# Mutating a Minibinder Against a DUF1931 Family Protein

An arginine stands out on the helical surface of this target, a DUF1931 family protein from Pseudomonadota. Its side chain offers a binder both a positive charge to pair with and a long hydrocarbon stem to lie against.

Target sequence: MRLESTQLSTRMNLALERKSAAAEGVAESSEADKQAFRDSLRVSLSEQGKARSAAAQKNRDIDESSLPDVVKDLLKRIRELKAQIEAKRNELKEVMQDQSLDPEAKRIKIETLQGELASLQGALSSANATLIKTLREQDLSDQQMQEVASLVMK

Starting sequence of the 71-residue minibinder: SSRILSILTGAIEIHNALERNLTRVAIAADDDDEDADDEDRRLTSKYKRRLAELAILLAAIIEDDDDDDDD

Structure prediction before any mutation:
């Protein structure tokens, strides 16, 4: 009978399709995982390229200065720390204003952000102290001191 | 010169204090102590004004040195 042949063929096709889909799903999932990984790497490299270009423009004034490399590196580190602290302060404000958070989850997030800010503030204080020590050791000219002052105050 | 270095050192220390105080202001936004919040905001304005004053002082000192000591 036509229905019996069709049902048997359909069941075998479904079983083969599930096996083929599982194998193709694993291979396609593995190929899709590779493609998603490549796309993630492509996006990540593009964003890193933009970040490096933006950072190079942001620090171009430091790079073009006549300061010793040790001073340039410290100034760049200090700028990066200040940017990270500012970003964490903004995140803290957003969490404090978030009315949808459970009170205990909000408290934990605030405490976590406060700890991260304390760590970054410690790193900034250490970098500033190192800069002051380095400036005393480097015998910089008055022109170079002016460059440091200008770059620090940005 | 040691005068420029001293002013620069002071400016760096005030920048560090400003960053600490901005963090305290951000934390205090969730605090019930309104008087402490106002103090922190006043300190923030004071530090910013002091930095501007040090920048002007440095510029004046450096301009004076350029006039006297060009080779």
């Amino acid at each position: 009978m036509r229905l019996e042949s069709t049902q048997l063929s359909t069941r075998m096709n479904l079983a083969l399709e599930r096996k083929s889909a599982a194998a193709e799903g694993v291979a396609e999932s593995s190929e899709a995982d590779k493609q998603a990984f490549r796309d993630s790497l492509r996006v990540s490299l593009s964003e890193q390229g933009k970040a490096r270009s933006a950072a190079a423009q942001k620090n171009r004034d430091i790079d073009e200065s006549s300061l010793p490399d040790v001073v340039k590196d410290l100034l760049k580190r200090i700028r990066e720390l200040k940017a990270q602290i500012e970003a964490k302060r903004n995140e803290l404000k957003e969490v404090m204003q978030d009315q949808s958070l459970d009170p205990e989850a909000k408290r934990i997030k605030i405490e976590t952000l406060q700890g991260e800010l304390a760590s970054l503030q410690g790193a900034l204080s250490s970098a500033n102290a190192t800069l002051i020590k380095t400036l005393r050791e480097q015998d910089l000219s008055d022109q170079q001191m002016q460059e440091v002052a200008s770059l620090v105050m940005k | 010169s040691s005068r420029i270095l001293s002013i620069l050192t002071g400016a760096i220390e005030i920048h560090n204090a400003l960053e600490r105080n901005l963090t305290r202001v951000a934390i205090a936004a969730d605090d019930d102590d309104e008087d402490a919040d106002d103090e922190d905001r006043r300190l923030t304005s004071k530090y910013k004004r002091r930095l501007a004053e040090l920048a002007i002082l440095l510029a004046a000192i450096i301009e004076d040195d350029d006039d006297d000591d060009d080779d």

That arginine, the target's Arg89, forms a salt bridge with the binder's Glu19 and meets its Leu22 and Ala26. Further along the site, Leu5, Leu8 and Ile12 of the binder's first helix cover a hydrophobic patch that includes the target's Ile132, Leu135, Met145 and Ala149. The second helix lies beside the target's Gln146, Ala149 and Met153.

All structures and binding changes described here are computed, and none has been measured in the laboratory. Every mutation is in the binder, and each mutant is compared with the parent sequence, the best design up to that point.

## L51A

With L51A, predicted binding is essentially unchanged. Leu51, on the second helix, only grazes the target's Met153, and alanine does the same, so the larger side chain appears to add little here. The parent sequence stays.

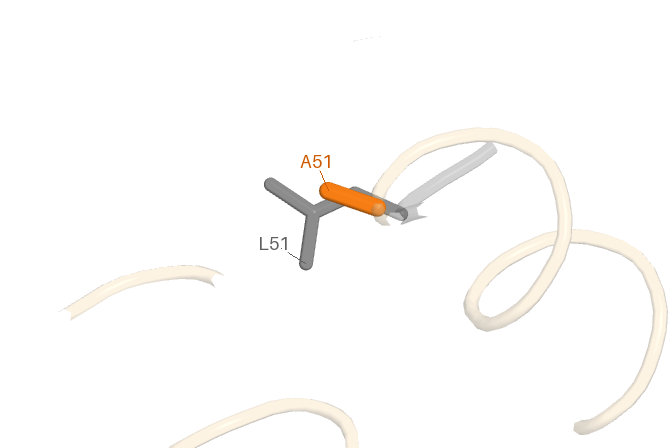
Close-up of L51A, with the old side chain in gray and the new one in orange; target residues, blue in these views, are too distant to be drawn here. In every panel, a dashed line is a polar contact in that particular model; only those that persist from model to model count as bonds in the text.

## L5Y and L58Q

The L5Y and L58Q mutant falls far behind in the prediction, with no reliable bound arrangement. In the parent sequence, Leu5 rests against the target's Leu135, Arg136 and Met145, and Leu58 against its Ala149. Both mutations bring polar groups to nonpolar contacts, which may be costly, but their effects cannot be separated. Neither is kept.

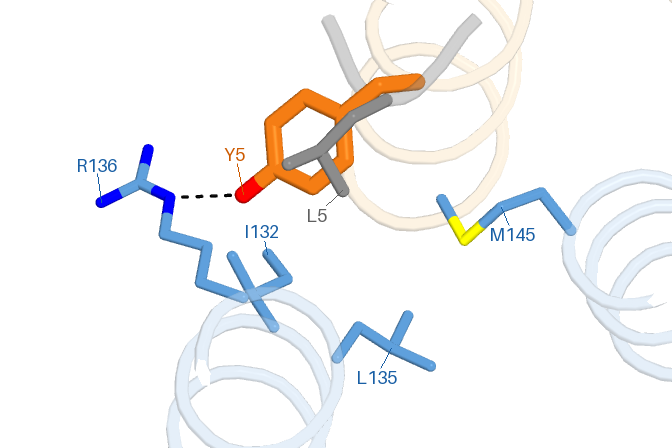
L5Y beside the target's Ile132, Leu135, Arg136 and Met145.

## S1N

S1N reduces predicted binding and is dropped. Ser1, in the loop ahead of the first helix, makes a backbone hydrogen bond to the target's Asp142, whereas asparagine bonds to the backbone of its Leu140. The binder's Ile4, Leu8 and Ile12 also lose contact with Asp142, Leu135 and Leu131, respectively, suggesting that the new bond seats the helix less snugly.

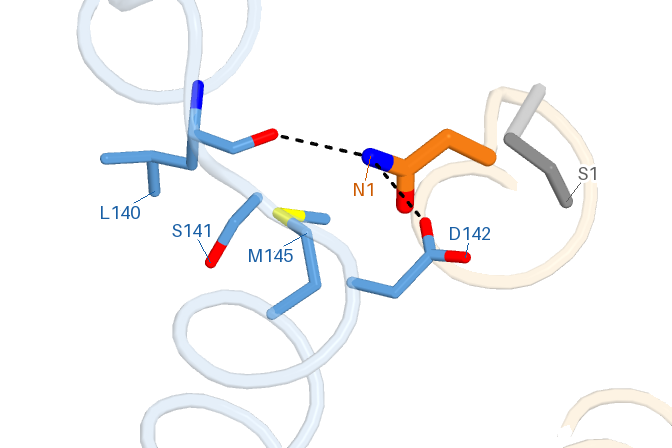
S1N near the target's Leu140, Asp142 and Met145, with the old binder laid onto the new pose.

## T23D

Predicted binding is sharply reduced by T23D, and the binder can no longer be placed with confidence. Thr23, on the first helix, both touches the target's Leu117 and hydrogen-bonds to its Gln121. Aspartate lacks threonine's methyl group and probably pays heavily for bringing a charge against leucine. Threonine stays.

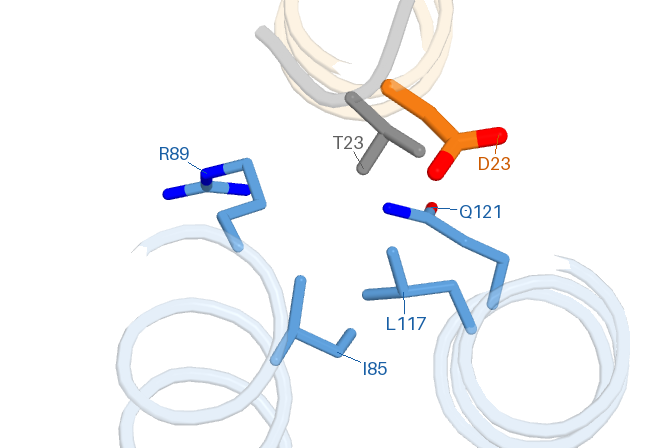
T23D among the target's Ile85, Arg89, Leu117 and Gln121, with the mutant laid onto the earlier pose.

## D65Q

D65Q leaves predicted binding about where it was. Asp65, on the second helix, sits near the like charge of the target's Asp142; glutamine removes that pairing and just brushes Asp142 and Gln146. Meanwhile, the binder's Ile12 loses touch with the target's Val152. Any relief from repulsion seems small or offset, and the mutation is not adopted.

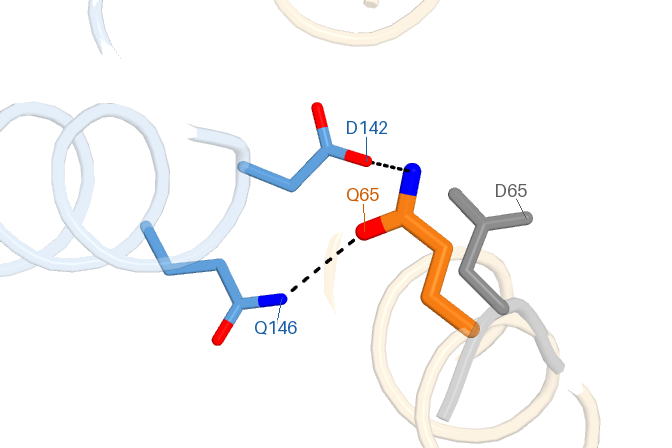
D65Q beside the target's Asp142 and Gln146.

## E19L and D30V

Together, E19L and D30V come out behind in the prediction. Leu19 keeps a backbone hydrogen bond to the target's Gln121 but gives up glutamate's salt bridge with Arg89 and its contacts with Lys82 and Leu124. In the binder's loop, Val30 settles against the target's Met96 and Ile110, where aspartate hardly reached Met96.

The pose shifts, however, and Ile4, Leu8 and Ile12 each lose packing. The new loop contact apparently fails to repay these losses. Neither mutation can be blamed alone, and both are discarded.

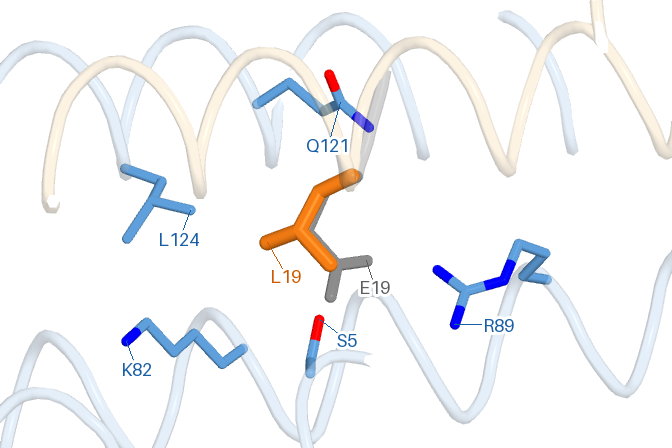
E19L near the target's Lys82, Arg89, Gln121 and Leu124, with the old binder laid onto the new pose.

## L8Q and A55L

Combining L8Q with A55L greatly reduces predicted binding and yields no dependable pose. Leu8 lies against the target's Leu135, Val148 and Ala149, a surface with little to satisfy glutamine's amide. Ala55, on the second helix, touches the target's Met153, where leucine needs more room. Either change could contribute, and neither is retained.

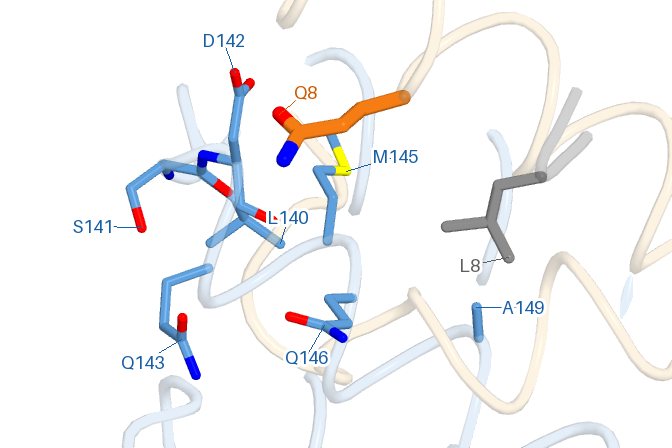
L8Q with the target's Asp142, Met145, Gln146 and Ala149, the mutant laid onto the earlier pose.

## L5V

L5V puts the design far behind in the prediction, without a credible complex. Valine is hydrophobic like leucine, but shorter and branched next to the backbone. It probably cannot span the space between the target's Leu135, Arg136 and Met145. Leu5 remains.

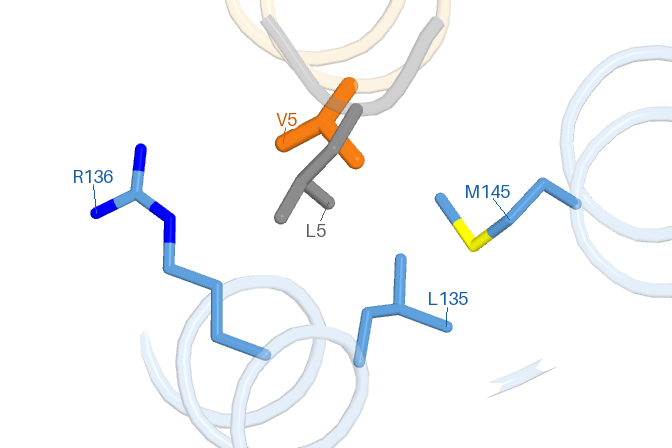
L5V facing the target's Leu135, Arg136 and Met145.

## L8F

For L8F, predicted binding drops steeply and the binder's placement becomes uncertain. Leucine fits among the target's Leu135, Val148 and Ala149, and a rigid aromatic ring may be too bulky for that space. Hydrophobicity alone does not seem sufficient, and the parent sequence stands.

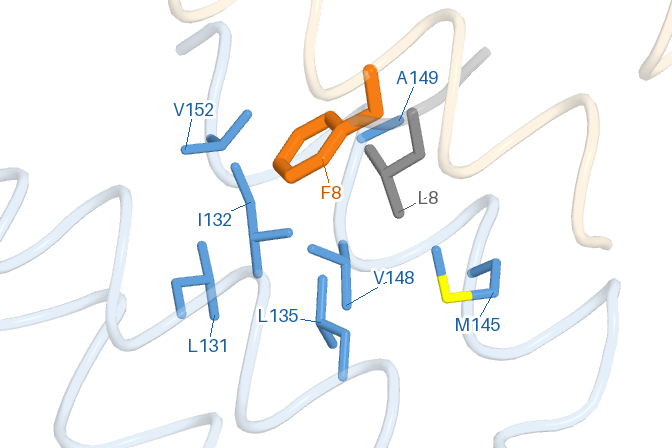
L8F among the target's Leu131, Leu135, Met145, Val148, Ala149 and Val152.

## I4V

I4V improves predicted binding and becomes the parent sequence. One methylene smaller, valine keeps isoleucine's contacts with the target's Asp142 and Met145 at the start of the first helix. The binder's Leu8 now also reaches Met145, while Ile12 parts from Val152 and Ala55 from Met153. The smaller residue may let this end of the helix settle closer, although the mixed contact changes do not fully explain the gain.

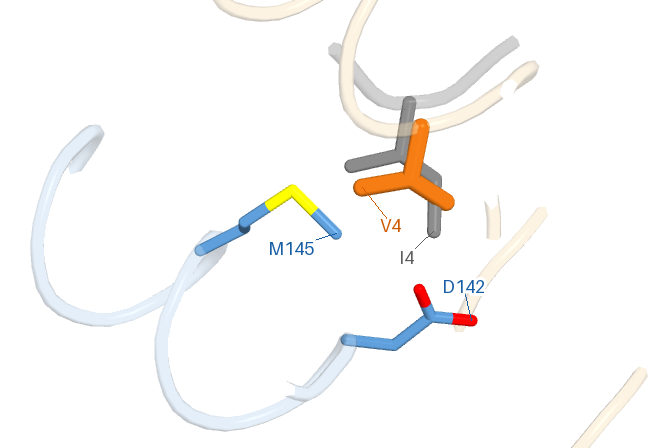
I4V against the target's Asp142 and Met145.

## L5F

Predicted binding holds steady with L5F. Phenylalanine meets the same Leu135, Arg136 and Met145 of the target as leucine does, and the binder's Leu58 picks up a contact with Gln146. Position 5 thus appears to have room for a ring, which points to the hydroxyl or to L58Q as the trouble in the earlier tyrosine mutant. With no clear gain, leucine stays.

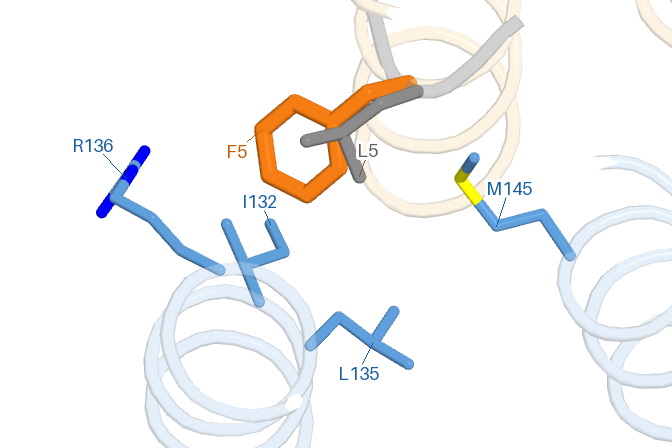
L5F beside the target's Ile132, Leu135, Arg136 and Met145.

## E19N

The E19N mutant comes out level in the prediction and is not carried forward. Asparagine still touches the target's Leu124 but forfeits the salt bridge to Arg89, and the binder's Thr23 loses a hydrogen bond to that arginine. Elsewhere, the binder's Asp37 pairs with the target's Lys93, perhaps in compensation. The Arg89 salt bridge therefore looks dispensable, and its loss alone may not explain the E19L and D30V result.

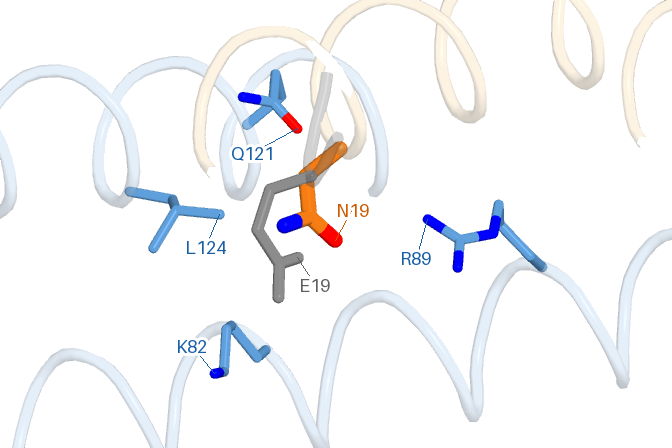
E19N near the target's Lys82, Arg89, Gln121 and Leu124, with the old binder laid onto the new pose.

## D40M and A55F

With D40M and A55F, the design comes out ahead in the prediction, and both enter the parent sequence. Neither of these second-helix positions had a lasting target contact just before. Phe55 now spreads over the target's Ala149, Ser150 and Met153, Met40 lightly touches Arg89, and the binder's Asp37 gains a salt bridge with Lys93. A broad ring plausibly suits this largely nonpolar surface, but the improvement belongs to the pair.

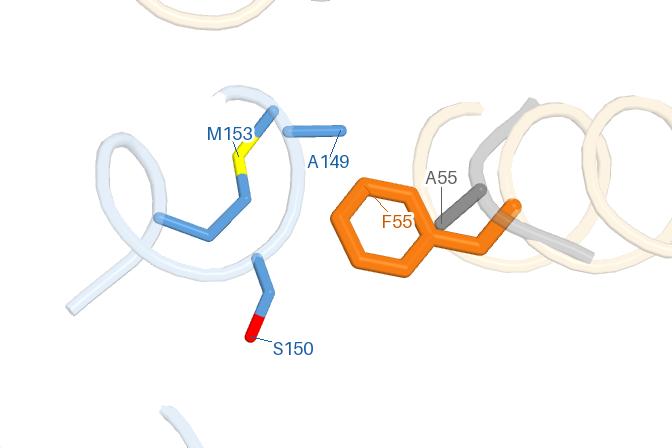
A55F against the target's Ala149, Ser150 and Met153, with the old binder laid onto the new pose.

## L8W

L8W severely reduces predicted binding, leaving no trustworthy pose, and is rejected. Leu8 is by now surrounded by the target's Leu135, Met145, Val148 and Ala149. Tryptophan is larger still than phenylalanine, and the two results together suggest a tight space that cannot take a ring.

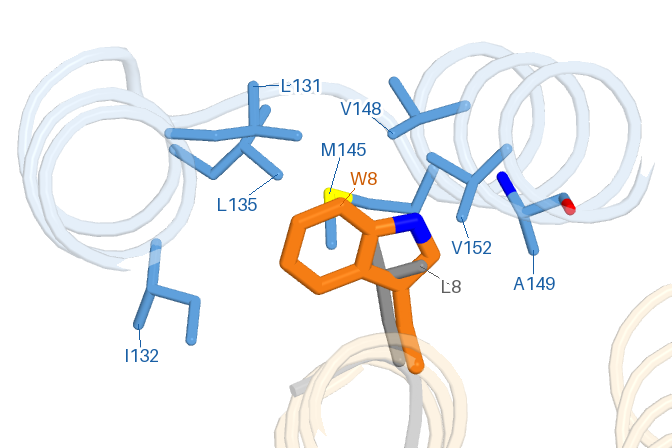
L8W among the target's Leu131, Leu135, Met145, Val148, Ala149 and Val152.

## N16S and S45D

N16S with S45D makes little difference to predicted binding. Asn16, midway along the first helix, touches and hydrogen-bonds to the target's Ser125 and Asn128; the shorter serine keeps only Asn128. Position 45 makes no persistent target contact as either residue. The Ser125 bond seems expendable in this combination, and the parent sequence is retained.

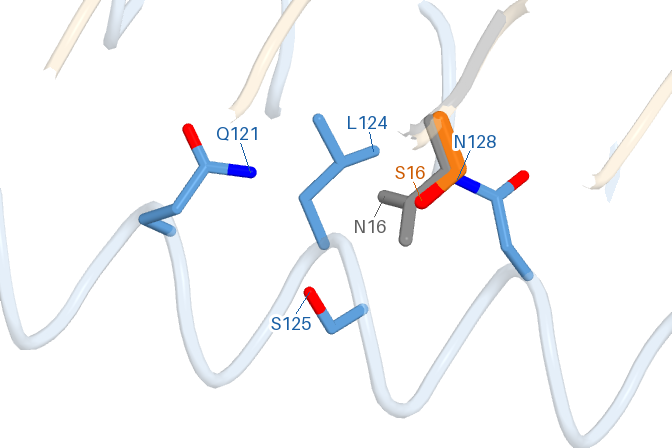
N16S near the target's Gln121, Leu124, Ser125 and Asn128.

## L5M

Predicted binding is effectively unchanged by L5M, so leucine is kept. Flexible methionine preserves the contacts with the target's Leu135, Arg136 and Met145, while the binder's Ile12 and His15 gain contact with Val152. Leucine, phenylalanine and methionine all extend further than valine, supporting the idea that this position needs nonpolar reach.

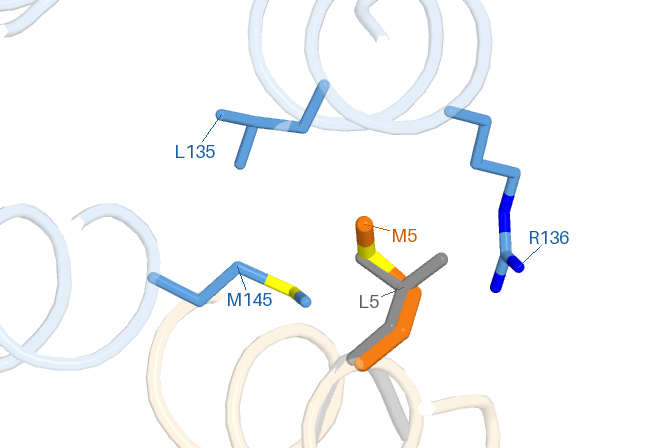
L5M facing the target's Leu135, Arg136 and Met145.

## A11I

A11I moves the design ahead in the prediction and joins the parent sequence. Ala11, on the first helix, only skims the target's Met153; isoleucine skims Ala149 as well, and the binder's His15 gains contact with Val152. Extra hydrocarbon may fill a gap at the rim of the patch. The direct contacts are faint, though, and L5M gained the same His15 contact without benefit, so the cause is uncertain.

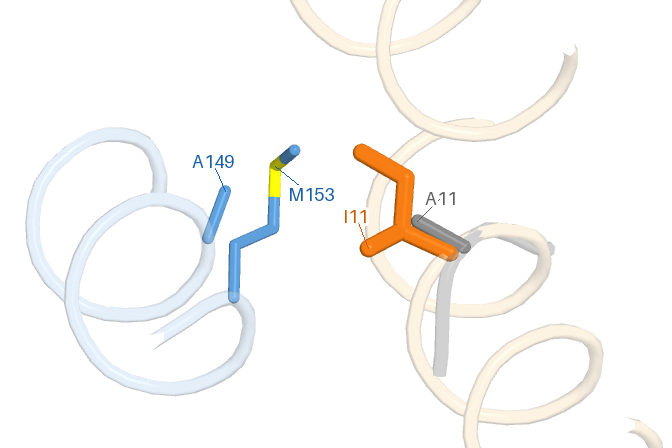
A11I near the target's Ala149 and Met153.

## I27N

The I27N mutant shows no real change in predicted binding and is set aside. Ile27, late in the first helix, lies against the target's Gln114 and Leu117 and makes a backbone hydrogen bond to Gln114. Asparagine keeps only that bond, implying that side-chain packing at this edge contributes little.

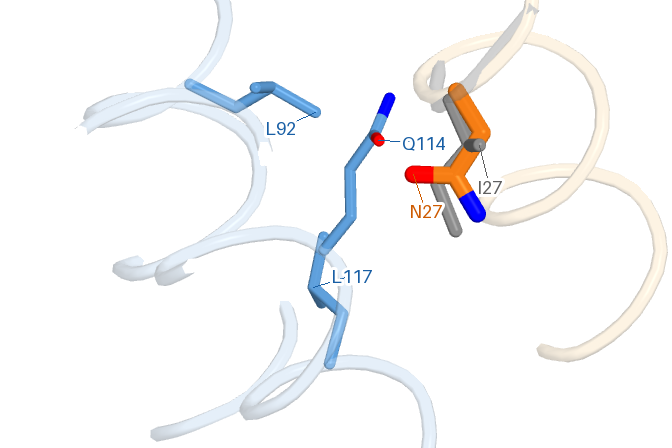
I27N near the target's Leu92, Gln114 and Leu117, with the old binder laid onto the new pose.

## L5F and D65E

L5F paired with D65E finishes even with the parent sequence in the prediction. Phenylalanine again reproduces leucine's contacts with the target's Leu135, Arg136 and Met145. Glutamate, like aspartate, leaves a negative charge near its Asp142. Both positions keep their existing interactions, and neither mutation is adopted.

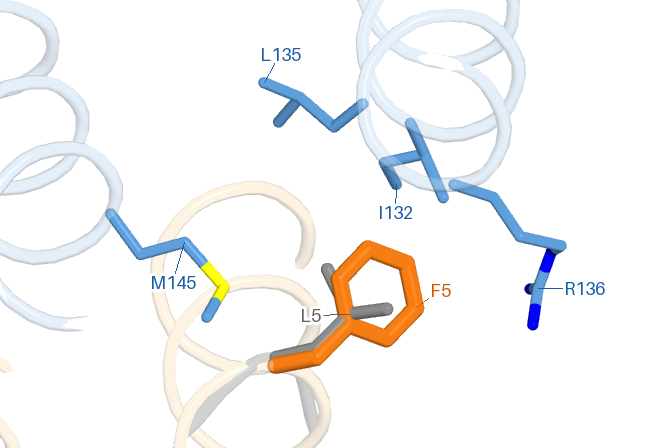
L5F with the target's Ile132, Leu135, Arg136 and Met145.

## What the target wants from a binder

The best design carries I4V, A11I, D40M and A55F. Its predicted binding is far better than that of the starting design, and its interface is modelled with confidence.

Final sequence: SSRVLSILTGIIEIHNALERNLTRVAIAADDDDEDADDEMRRLTSKYKRRLAELFILLAAIIEDDDDDDDD

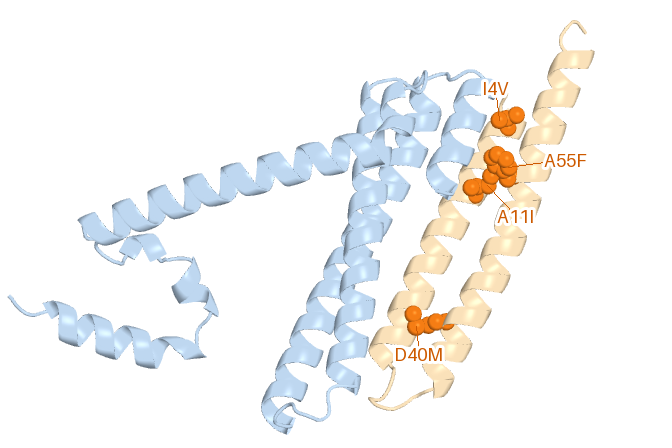
The final complex, with the target in pale blue, the binder in pale orange and the side chains that differ from the start as orange spheres.

The predictions favor a closely fitted hydrophobic face on the binder's first helix, laid over the target's Leu135, Met145, Val148 and Ala149. Position 8 does best with leucine. Position 5 needs a nonpolar side chain with reach, such as leucine, methionine or phenylalanine. Beside them, valine is preferred to isoleucine at position 4, and isoleucine to alanine at 11. On the second helix, Phe55 over the target's Met153 is favored together with Met40.

Among polar residues, the predictions favor keeping Ser1 by the target's Asp142, and Thr23, which in the final design touches Leu117 and hydrogen-bonds to Arg89. Positions 16, 19, 27, 51 and 65 accept some substitutions without gain, even at the cost of the Arg89 salt bridge. The changes to avoid are aromatic rings at position 8, valine at 5, aspartate at 23 and asparagine at 1, and probably polar groups within the hydrophobic patch.